A methionine on one helix of the target, a retrotransposon gag domain-containing protein from Solanum, lay at the centre of the binding site, amid hydrophobic and charged side chains. The binder was a 78-residue minibinder. No experiments were involved: all structures and binding effects were computational predictions.

Target sequence: MNTNVNSRASRLRDFTRMNPPVFLGSKVGEDPQEFVEEVYKIVDAMGVTSVEKAELAAYQLKGVAQAWYTQWKRNRPVEAGPINWEVFKKAFLDRFFPREKREAKMKEFINP

Starting binder sequence: DEYYDYENMTAEEAIEYFESMSLEELFEFFREMYAMMFGGPPEDYSYLTEEDIEEYLDFFKENPEIALQFLKKIMARR

Predicted complex (target, then binder):
């Protein structure tokens, strides 16, 4: 049952007023780790639940990232449970900061 | 503990050092590595998992000179 539409809308307005970052997934120079950190600072300050933190972060996904999130959410097993912040963060970083990119970053950091 | 001469440590010695570390020490090290690479305090990287640690250790074993350089950089910051 959808019992609190007005409260959700109010939280979304408050979040948007704090100018959270947007993530496209296709833009050169986007930093997925920075996106997660900046969004978390805002949603943590808002005092919302872990599930609400994930919902607000997902709202800031546009373009390719939005398409990915929609498909990923749809493909979850029915028994997987709610998408809380830790679930969102792990899925997002697995998609946009995969192992190969992390290894390349480490090599570049040591030998630029 | 004692004085470590990381400047003269070999890459093979660095791998042995990592292999001697407890899981807790490895989490601390890789959180510090992330903090150095991406900024912020190591606590921001509590989402790293045991699987991530295993993958990084495998990478270090395949690239021991990289492992040595990260070990030197992290220990210099402590």
């Amino acid at each position: 049952m959808n019992t609190n539409v007005n409260s959700r809308a109010s939280r979304l307005r408050d979040f948007t007023r704090m100018n959270p970052p947007v993530f496209l997934g296709s833009k050169v120079g986007e930093d997925p780790q920075e996106f997660v950190e900046e969004v978390y600072k805002i949603v943590d300050a808002m005092g919302v639940t872990s599930v609400e933190k994930a919902e607000l972060a997902a709202y800031q996904l546009k373009g390719v990232a939005q398409a990915w999130y929609t498909q990923w959410k749809r493909n979850r097993p029915v028994e997987a449970g709610p998408i809380n912040w830790e679930v969102f963060k792990k899925a997002f970083l697995d998609r946009f900061f995969p192992r190969e990119k992390r290894e390349a970053k480490m090599k570049e950091f040591i030998n630029p | 503990d004692e004085y470590y001469d990381y400047e003269n440590m070999t890459a093979e010695e660095a791998i042995e050092y990592f292999e001697s570390m407890s899981l807790e020490e490895l989490f601390e090290f890789f959180r510090e590595m992330y903090a150095m690479m991406f900024g912020g305090p190591p606590e921001d990287y509590s989402y790293l998992t045991e699987e991530d640690i295993e993958e990084y250790l495998d990478f270090f074993k395949e690239n021991p000179e990289i492992a040595l350089q990260f070990l030197k950089k992290i220990m210099a910051r402590r």

That methionine, M106, formed a hydrophobic patch with target F109 and I110, covered by binder helices 2, 3 and 4. Binder E55 paired with target R102, and a binder loop reached target Q33, E37 and K89. Each variant was built on and compared with the working design, the best sequence up to that point.

Predicted binding of the Y56Q+F70N variant was impaired. Binder Y56 had hydrogen-bonded to target R102 and rested on M106, while binder F70 had covered all three patch residues. The variant could not be placed reliably. A small amide probably suited the patch poorly, although the two edits were not separated.

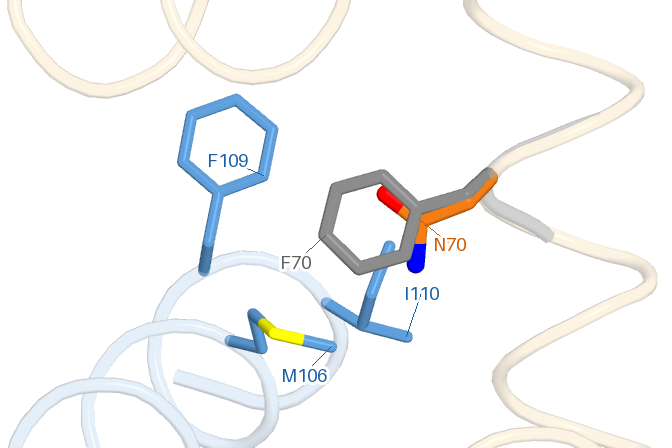
F70N is overlaid on the earlier pose near target M106, F109 and I110, with the old side chain gray, the new one orange and target residues blue. Throughout, dashed lines are the polar contacts of just the one model drawn; a bond that most other predictions lack is treated as absent in the text.

The binder bearing F38D+F59Y was predicted to hold the target less well than the working design. Binder F38 had contacted target Q33, F97 and K105, and binder F59 had lain against target E103, M106 and K107. No dependable pose emerged; burying either a carboxylate or an added hydroxyl may have been costly.

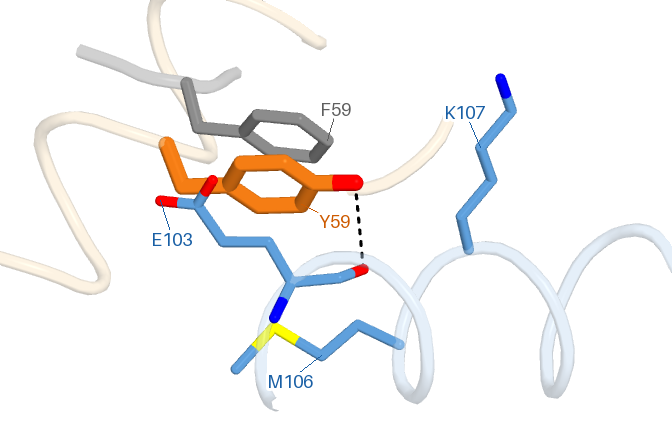
F59Y is shown with target E103, M106 and K107.

With M36F+F59N swapped in, the design became a weaker binder in the model. Binder M36, on helix 2, had touched target F109, and binder F59 had linked helix 3 to the patch. The new arrangement was uncertain, leaving both crowding at position 36 and loss of the ring at 59 as possible causes.

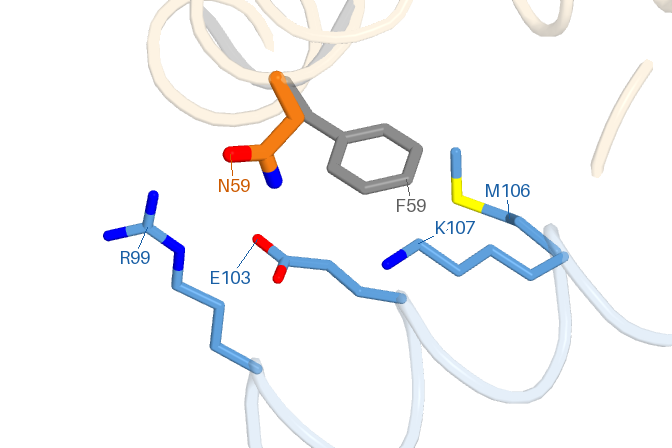
F59N is overlaid on the earlier pose beside target R99, E103, M106 and K107.

The Y56N variant was computed to bind more tightly and became the working design. This helix 3 position lost its hydrogen bond to target R102 and now only grazed M106, but binder Y34 gained both packing and a hydrogen bond with target R102. The smaller side chain may have let another tyrosine engage the arginine more favorably.

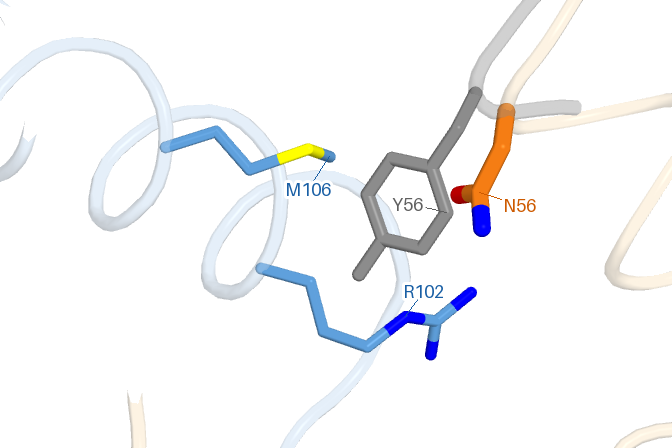
Y56N is shown with target R102 and M106.

Where M37H was made, predicted affinity fell sharply. Binder M37, on helix 2, had nestled against target K105, M106 and F109, and the variant had no reliable placement. A rigid, polar imidazole was probably a poor substitute for a flexible, nonpolar chain there.

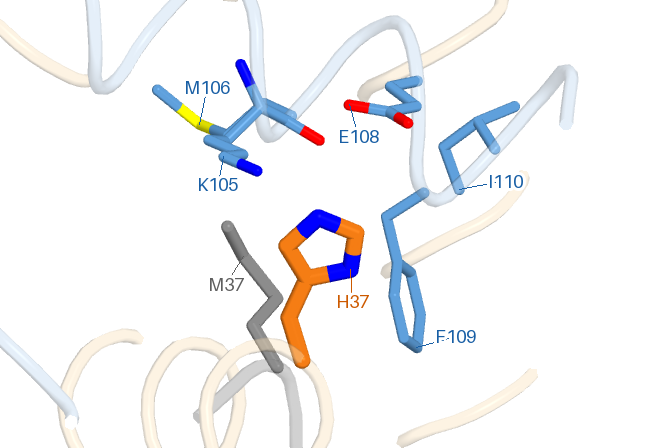
M37H is overlaid on the earlier pose among target K105, M106, E108, F109 and I110.

The next variant, E43M+F59N, greatly worsened modelled binding. Binder loop residue E43 had made no lasting contact, whereas binder F59 had spanned target E103, M106 and K107. The new contacts could not be established. Losing the phenyl ring was the likelier cause, though F59N was never tested alone.

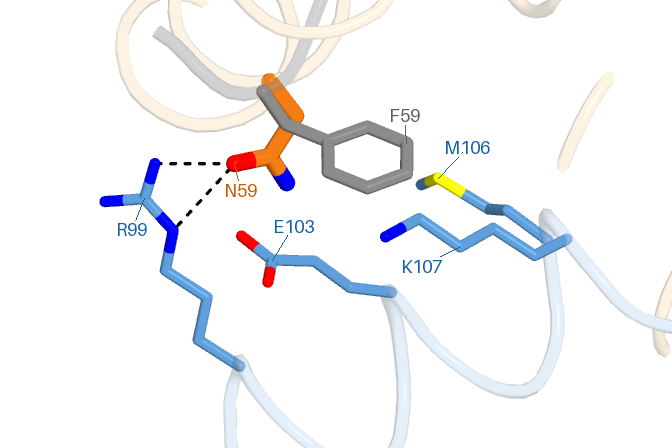
F59N is shown with target R99, E103, M106 and K107.

In predicted binding, the M37F+E55A variant was severely impaired. Binder E55, on helix 3, had formed a salt bridge with target R102 and leaned on R99. Alanine could not supply that charge, and phenylalanine may have been too bulky at position 37, but no trustworthy pose distinguished these explanations.

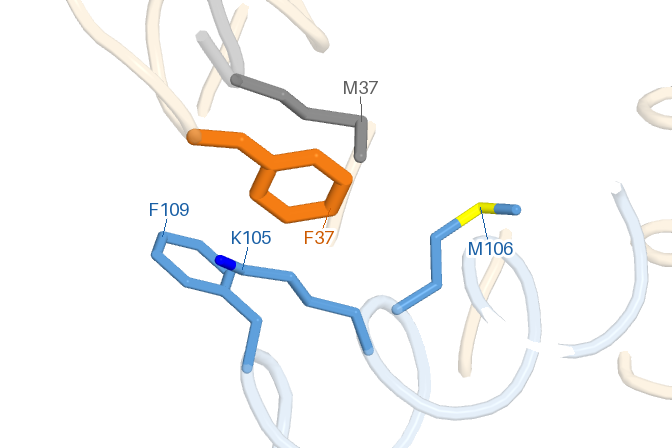
M37F is shown with target K105, M106 and F109.

The binder carrying Y45E was expected to attach less well than the working design. Its loop tyrosine had only brushed target Q33 and E37, so lost contacts explained little, and the variant's placement was unclear. Repulsion between the new glutamate and target E37 was one possibility.

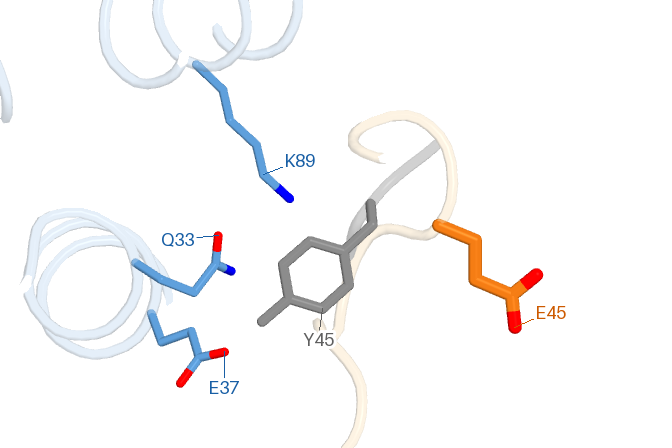
Y45E is shown with target Q33, E37 and K89.

Introducing M33Y+Y47L+N63E left a much weaker predicted binder. Binder M33 had contacted target M106, binder Y47 had lain on target K89 and L93, and binder N63 had skimmed target K107. With three simultaneous edits and no settled pose, the loss could not be assigned to any one.

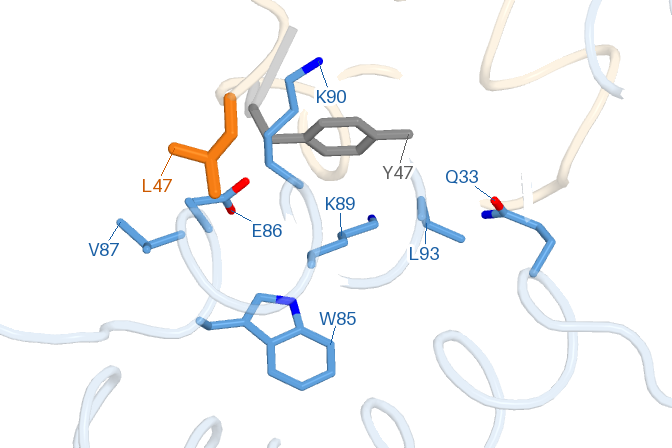
Y47L is overlaid on the earlier pose near target residues including Q33, K89 and L93.

The E51I variant bound more tightly in the prediction and was carried forward. Neither side chain at this helix 3 position made steady contact with the target, so the contacts did not explain the gain. Removing a negative charge in the vicinity of target E86 may have helped.

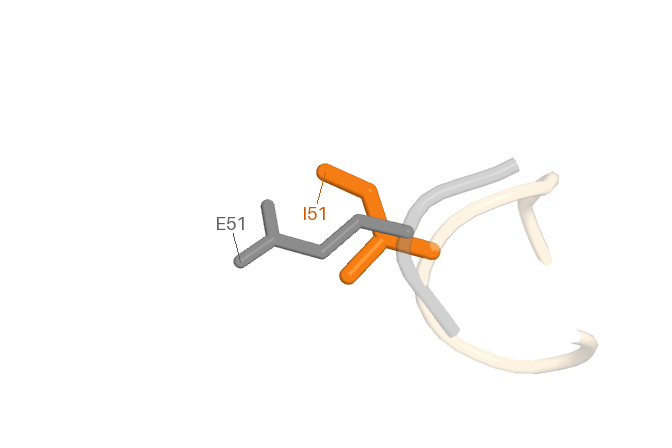
E51I is shown, with no target residue near enough to be drawn.

With L23K+D44K+I66V, computed affinity climbed, and all three edits entered the working design. Binder D44 had lacked a stable partner, whereas K44 formed a salt bridge with target E34 and rested against E37. Binder position 23 stayed off the interface, and position 66 traded packing on target K107 for faint contact with K107 and I110. Charge matching in the loop was a plausible cause, but was not isolated.

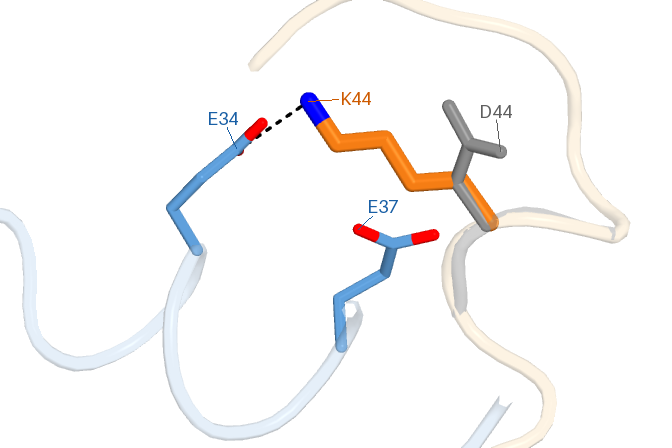
D44K is shown with target E34 and E37, with the old binder overlaid on the new pose.

The next edit, F70L, greatly worsened predicted binding. On helix 4, leucine still reached target M106 and I110 but lost F109. New contacts from binder V66 to target I110 and from binder K73 to target F109 did not compensate, suggesting that the broad aromatic ring was needed to span the patch.

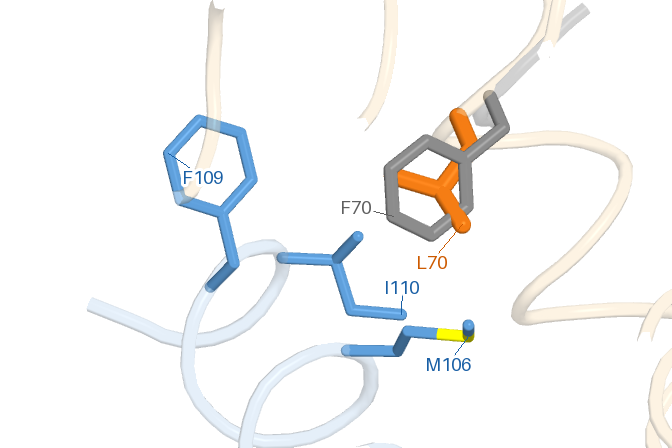
F70L is shown with target M106, F109 and I110.

Modelled binding of the K44L+D52T variant was strongly impaired. Binder position 44 lost its salt bridge to target E34 while still touching E37, and binder position 52 exchanged a salt bridge to target K89 for packing on R102. Binder Y47 also left target V36, E37 and Y40, although binder Y45 gained contact with target Q33. The charge pairs may have helped to position the loop.

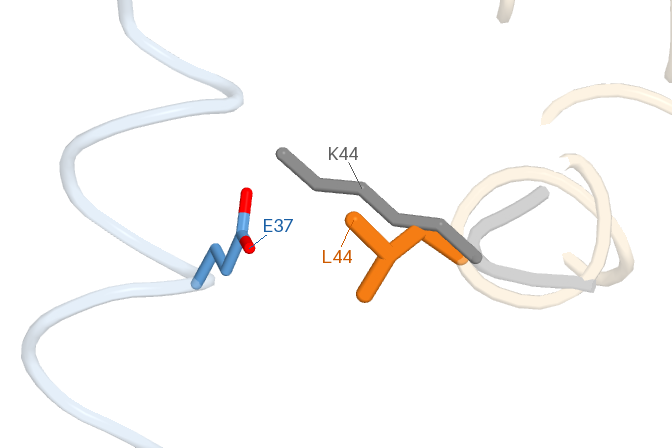
K44L is shown with target E37, with the old binder overlaid on the new pose.

The binder bearing I51V+N63K was predicted to hold far less well. In the working design, binder I51 had come to lie on target E86 and K90, with a backbone hydrogen bond to E86; valine scarcely reached E86. Binder K63 placed a positive charge near target K107. Reduced packing and repulsion could both have contributed, despite a new hydrogen bond from binder T49 to target E86.

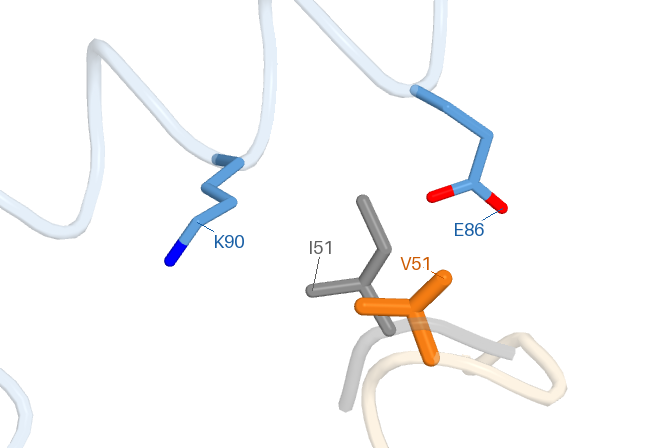
I51V is shown with target E86 and K90.

Swapping in M37V+F38Y produced a stronger predicted binder, which became the working design. Binder V37 kept the methionine's contacts with target K105, M106 and F109. Binder F38 had by then packed only on target F97, whereas Y38 also reached Q33 and K105 and hydrogen-bonded to the R102 backbone. Binder Y47 and N63 gained hydrogen bonds to target Q33 and K107, respectively. The hydroxyl may have anchored the ring, although valine's contribution could not be separated.

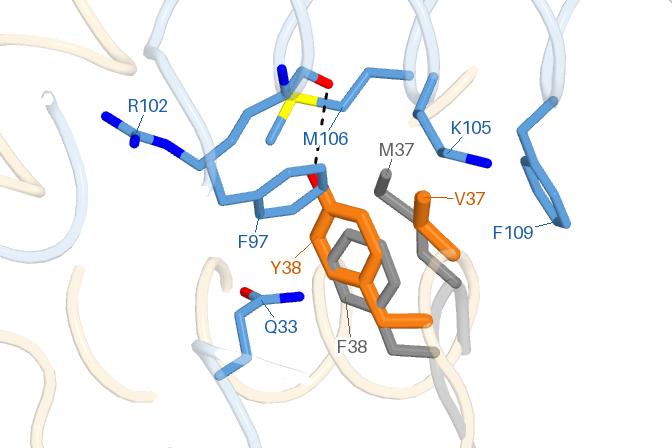
M37V+F38Y is shown with target Q33, F97, R102, K105, M106 and F109.

The M36L+F70M+R77A variant was computed to bind less tightly. Binder L36 preserved contact with target F109, and binder position 77 had no steady partner before or after. Binder M70 retained target F109 and I110 but lost M106, the most evident candidate for the decline.

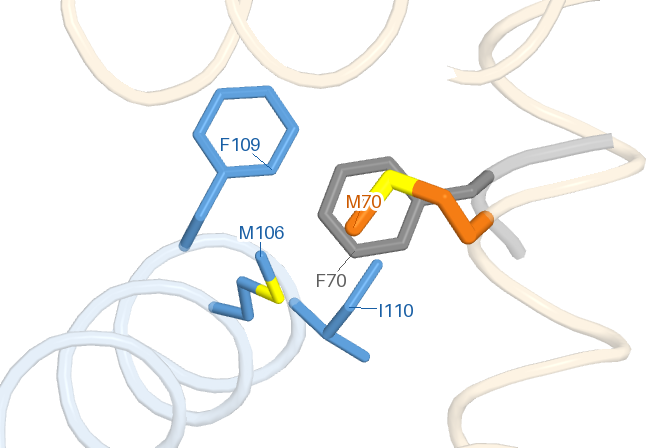
F70M is shown with target M106, F109 and I110.

Where Y38F+E55N was made, expected affinity dropped steeply. Binder F38 still packed against the target but could not hydrogen-bond to its R102 backbone. Binder N55 lost the glutamate's salt bridges to target K90 and R102 and barely reached R99. Both edits removed polar links to target R102, and either or both could have been responsible.

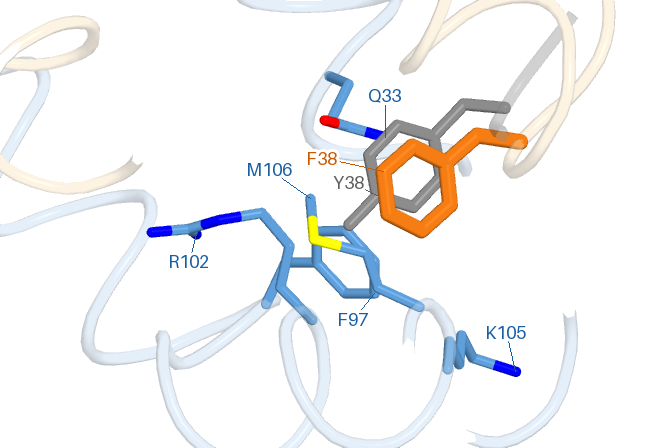
Y38F is shown with target Q33, F97, R102, K105 and M106.

Considered alone, F70M greatly worsened predicted binding. The methionine again missed target M106, and binder S46 again lost contact with target Y40. Hydrophobicity alone thus appeared insufficient at position 70. The milder decline with M36L+F70M+R77A suggested some compensation by the accompanying edits.

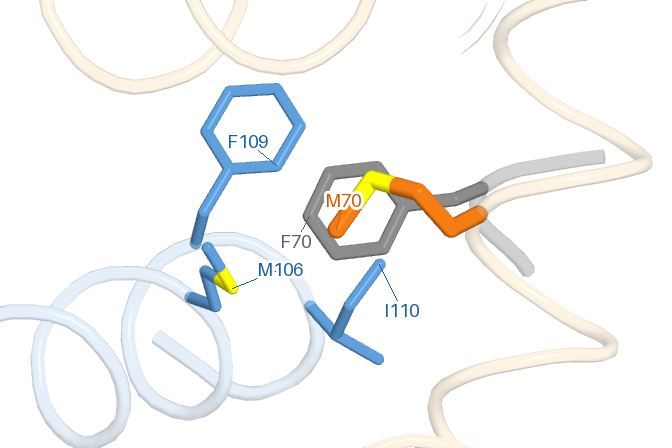
F70M is shown beside target M106, F109 and I110.

Computed binding of the I51S+D52N+F59M variant was severely impaired. Binder position 51 lost its packing on target K90, and binder position 52 its salt bridge to target K89. Binder M59 kept target E103 and M106 but not K107, and the bridge from binder E55 to target K90 also disappeared. Helix 3 seemed to have loosened at several points, with no single edit clearly responsible.

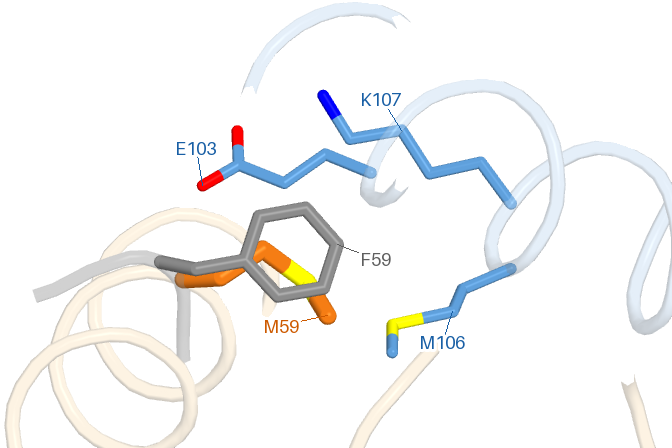
F59M is shown with target E103, M106 and K107.

The best design overall carried L23K+M37V+F38Y+D44K+E51I+Y56N+I66V. It was predicted to bind far better than the starting design, and its interface was modelled with confidence.

Final binder sequence: DEYYDYENMTAEEAIEYFESMSKEELFEFFREMYAMVYGGPPEKYSYLTEIDIEENLDFFKENPEVALQFLKKIMARR

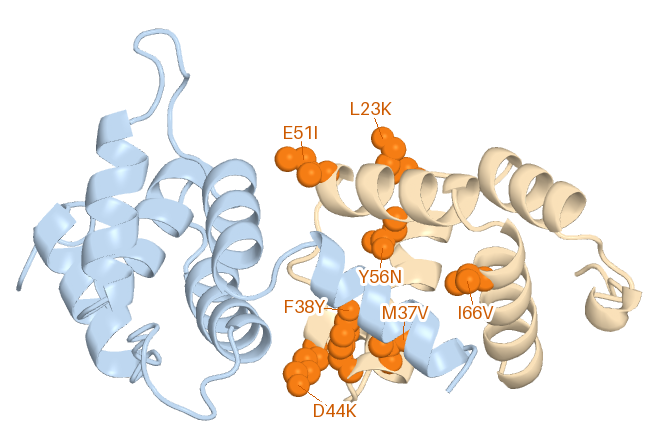
The final complex is shown with the target pale blue, the binder pale orange and side chains that differ from the start as orange spheres.

Overall, the predictions favored a closely fitted nonpolar cover for target M106, F109 and I110. The clearest preference was for phenylalanine at binder position 70, where leucine and methionine each left part of the patch untouched. Binder M33, M36, V37 and F59 completed the cover. Position 37 accommodated methionine or valine, while variants with a ring there fared much worse. Every variant replacing F59 also lost ground, though always alongside other edits.

Around the patch, the predictions favored complementary polar groups: a binder tyrosine at 38 for the target R102 backbone, acidic binder residues at 52 and 55 for target K89, K90 and R102, and a binder lysine at 44 near target E34 and E37. These preferences rested on combined edits, and the K44 salt bridge was absent from the final model, in which binder Y47 made the loop's broadest contact. Single edits supported asparagine over tyrosine at binder position 56 and isoleucine over glutamate at 51. The changes to avoid, on these predictions, were polar side chains against the hydrophobic patch, neutralizing binder D52 or E55, and placing like charges near target E37 or K107.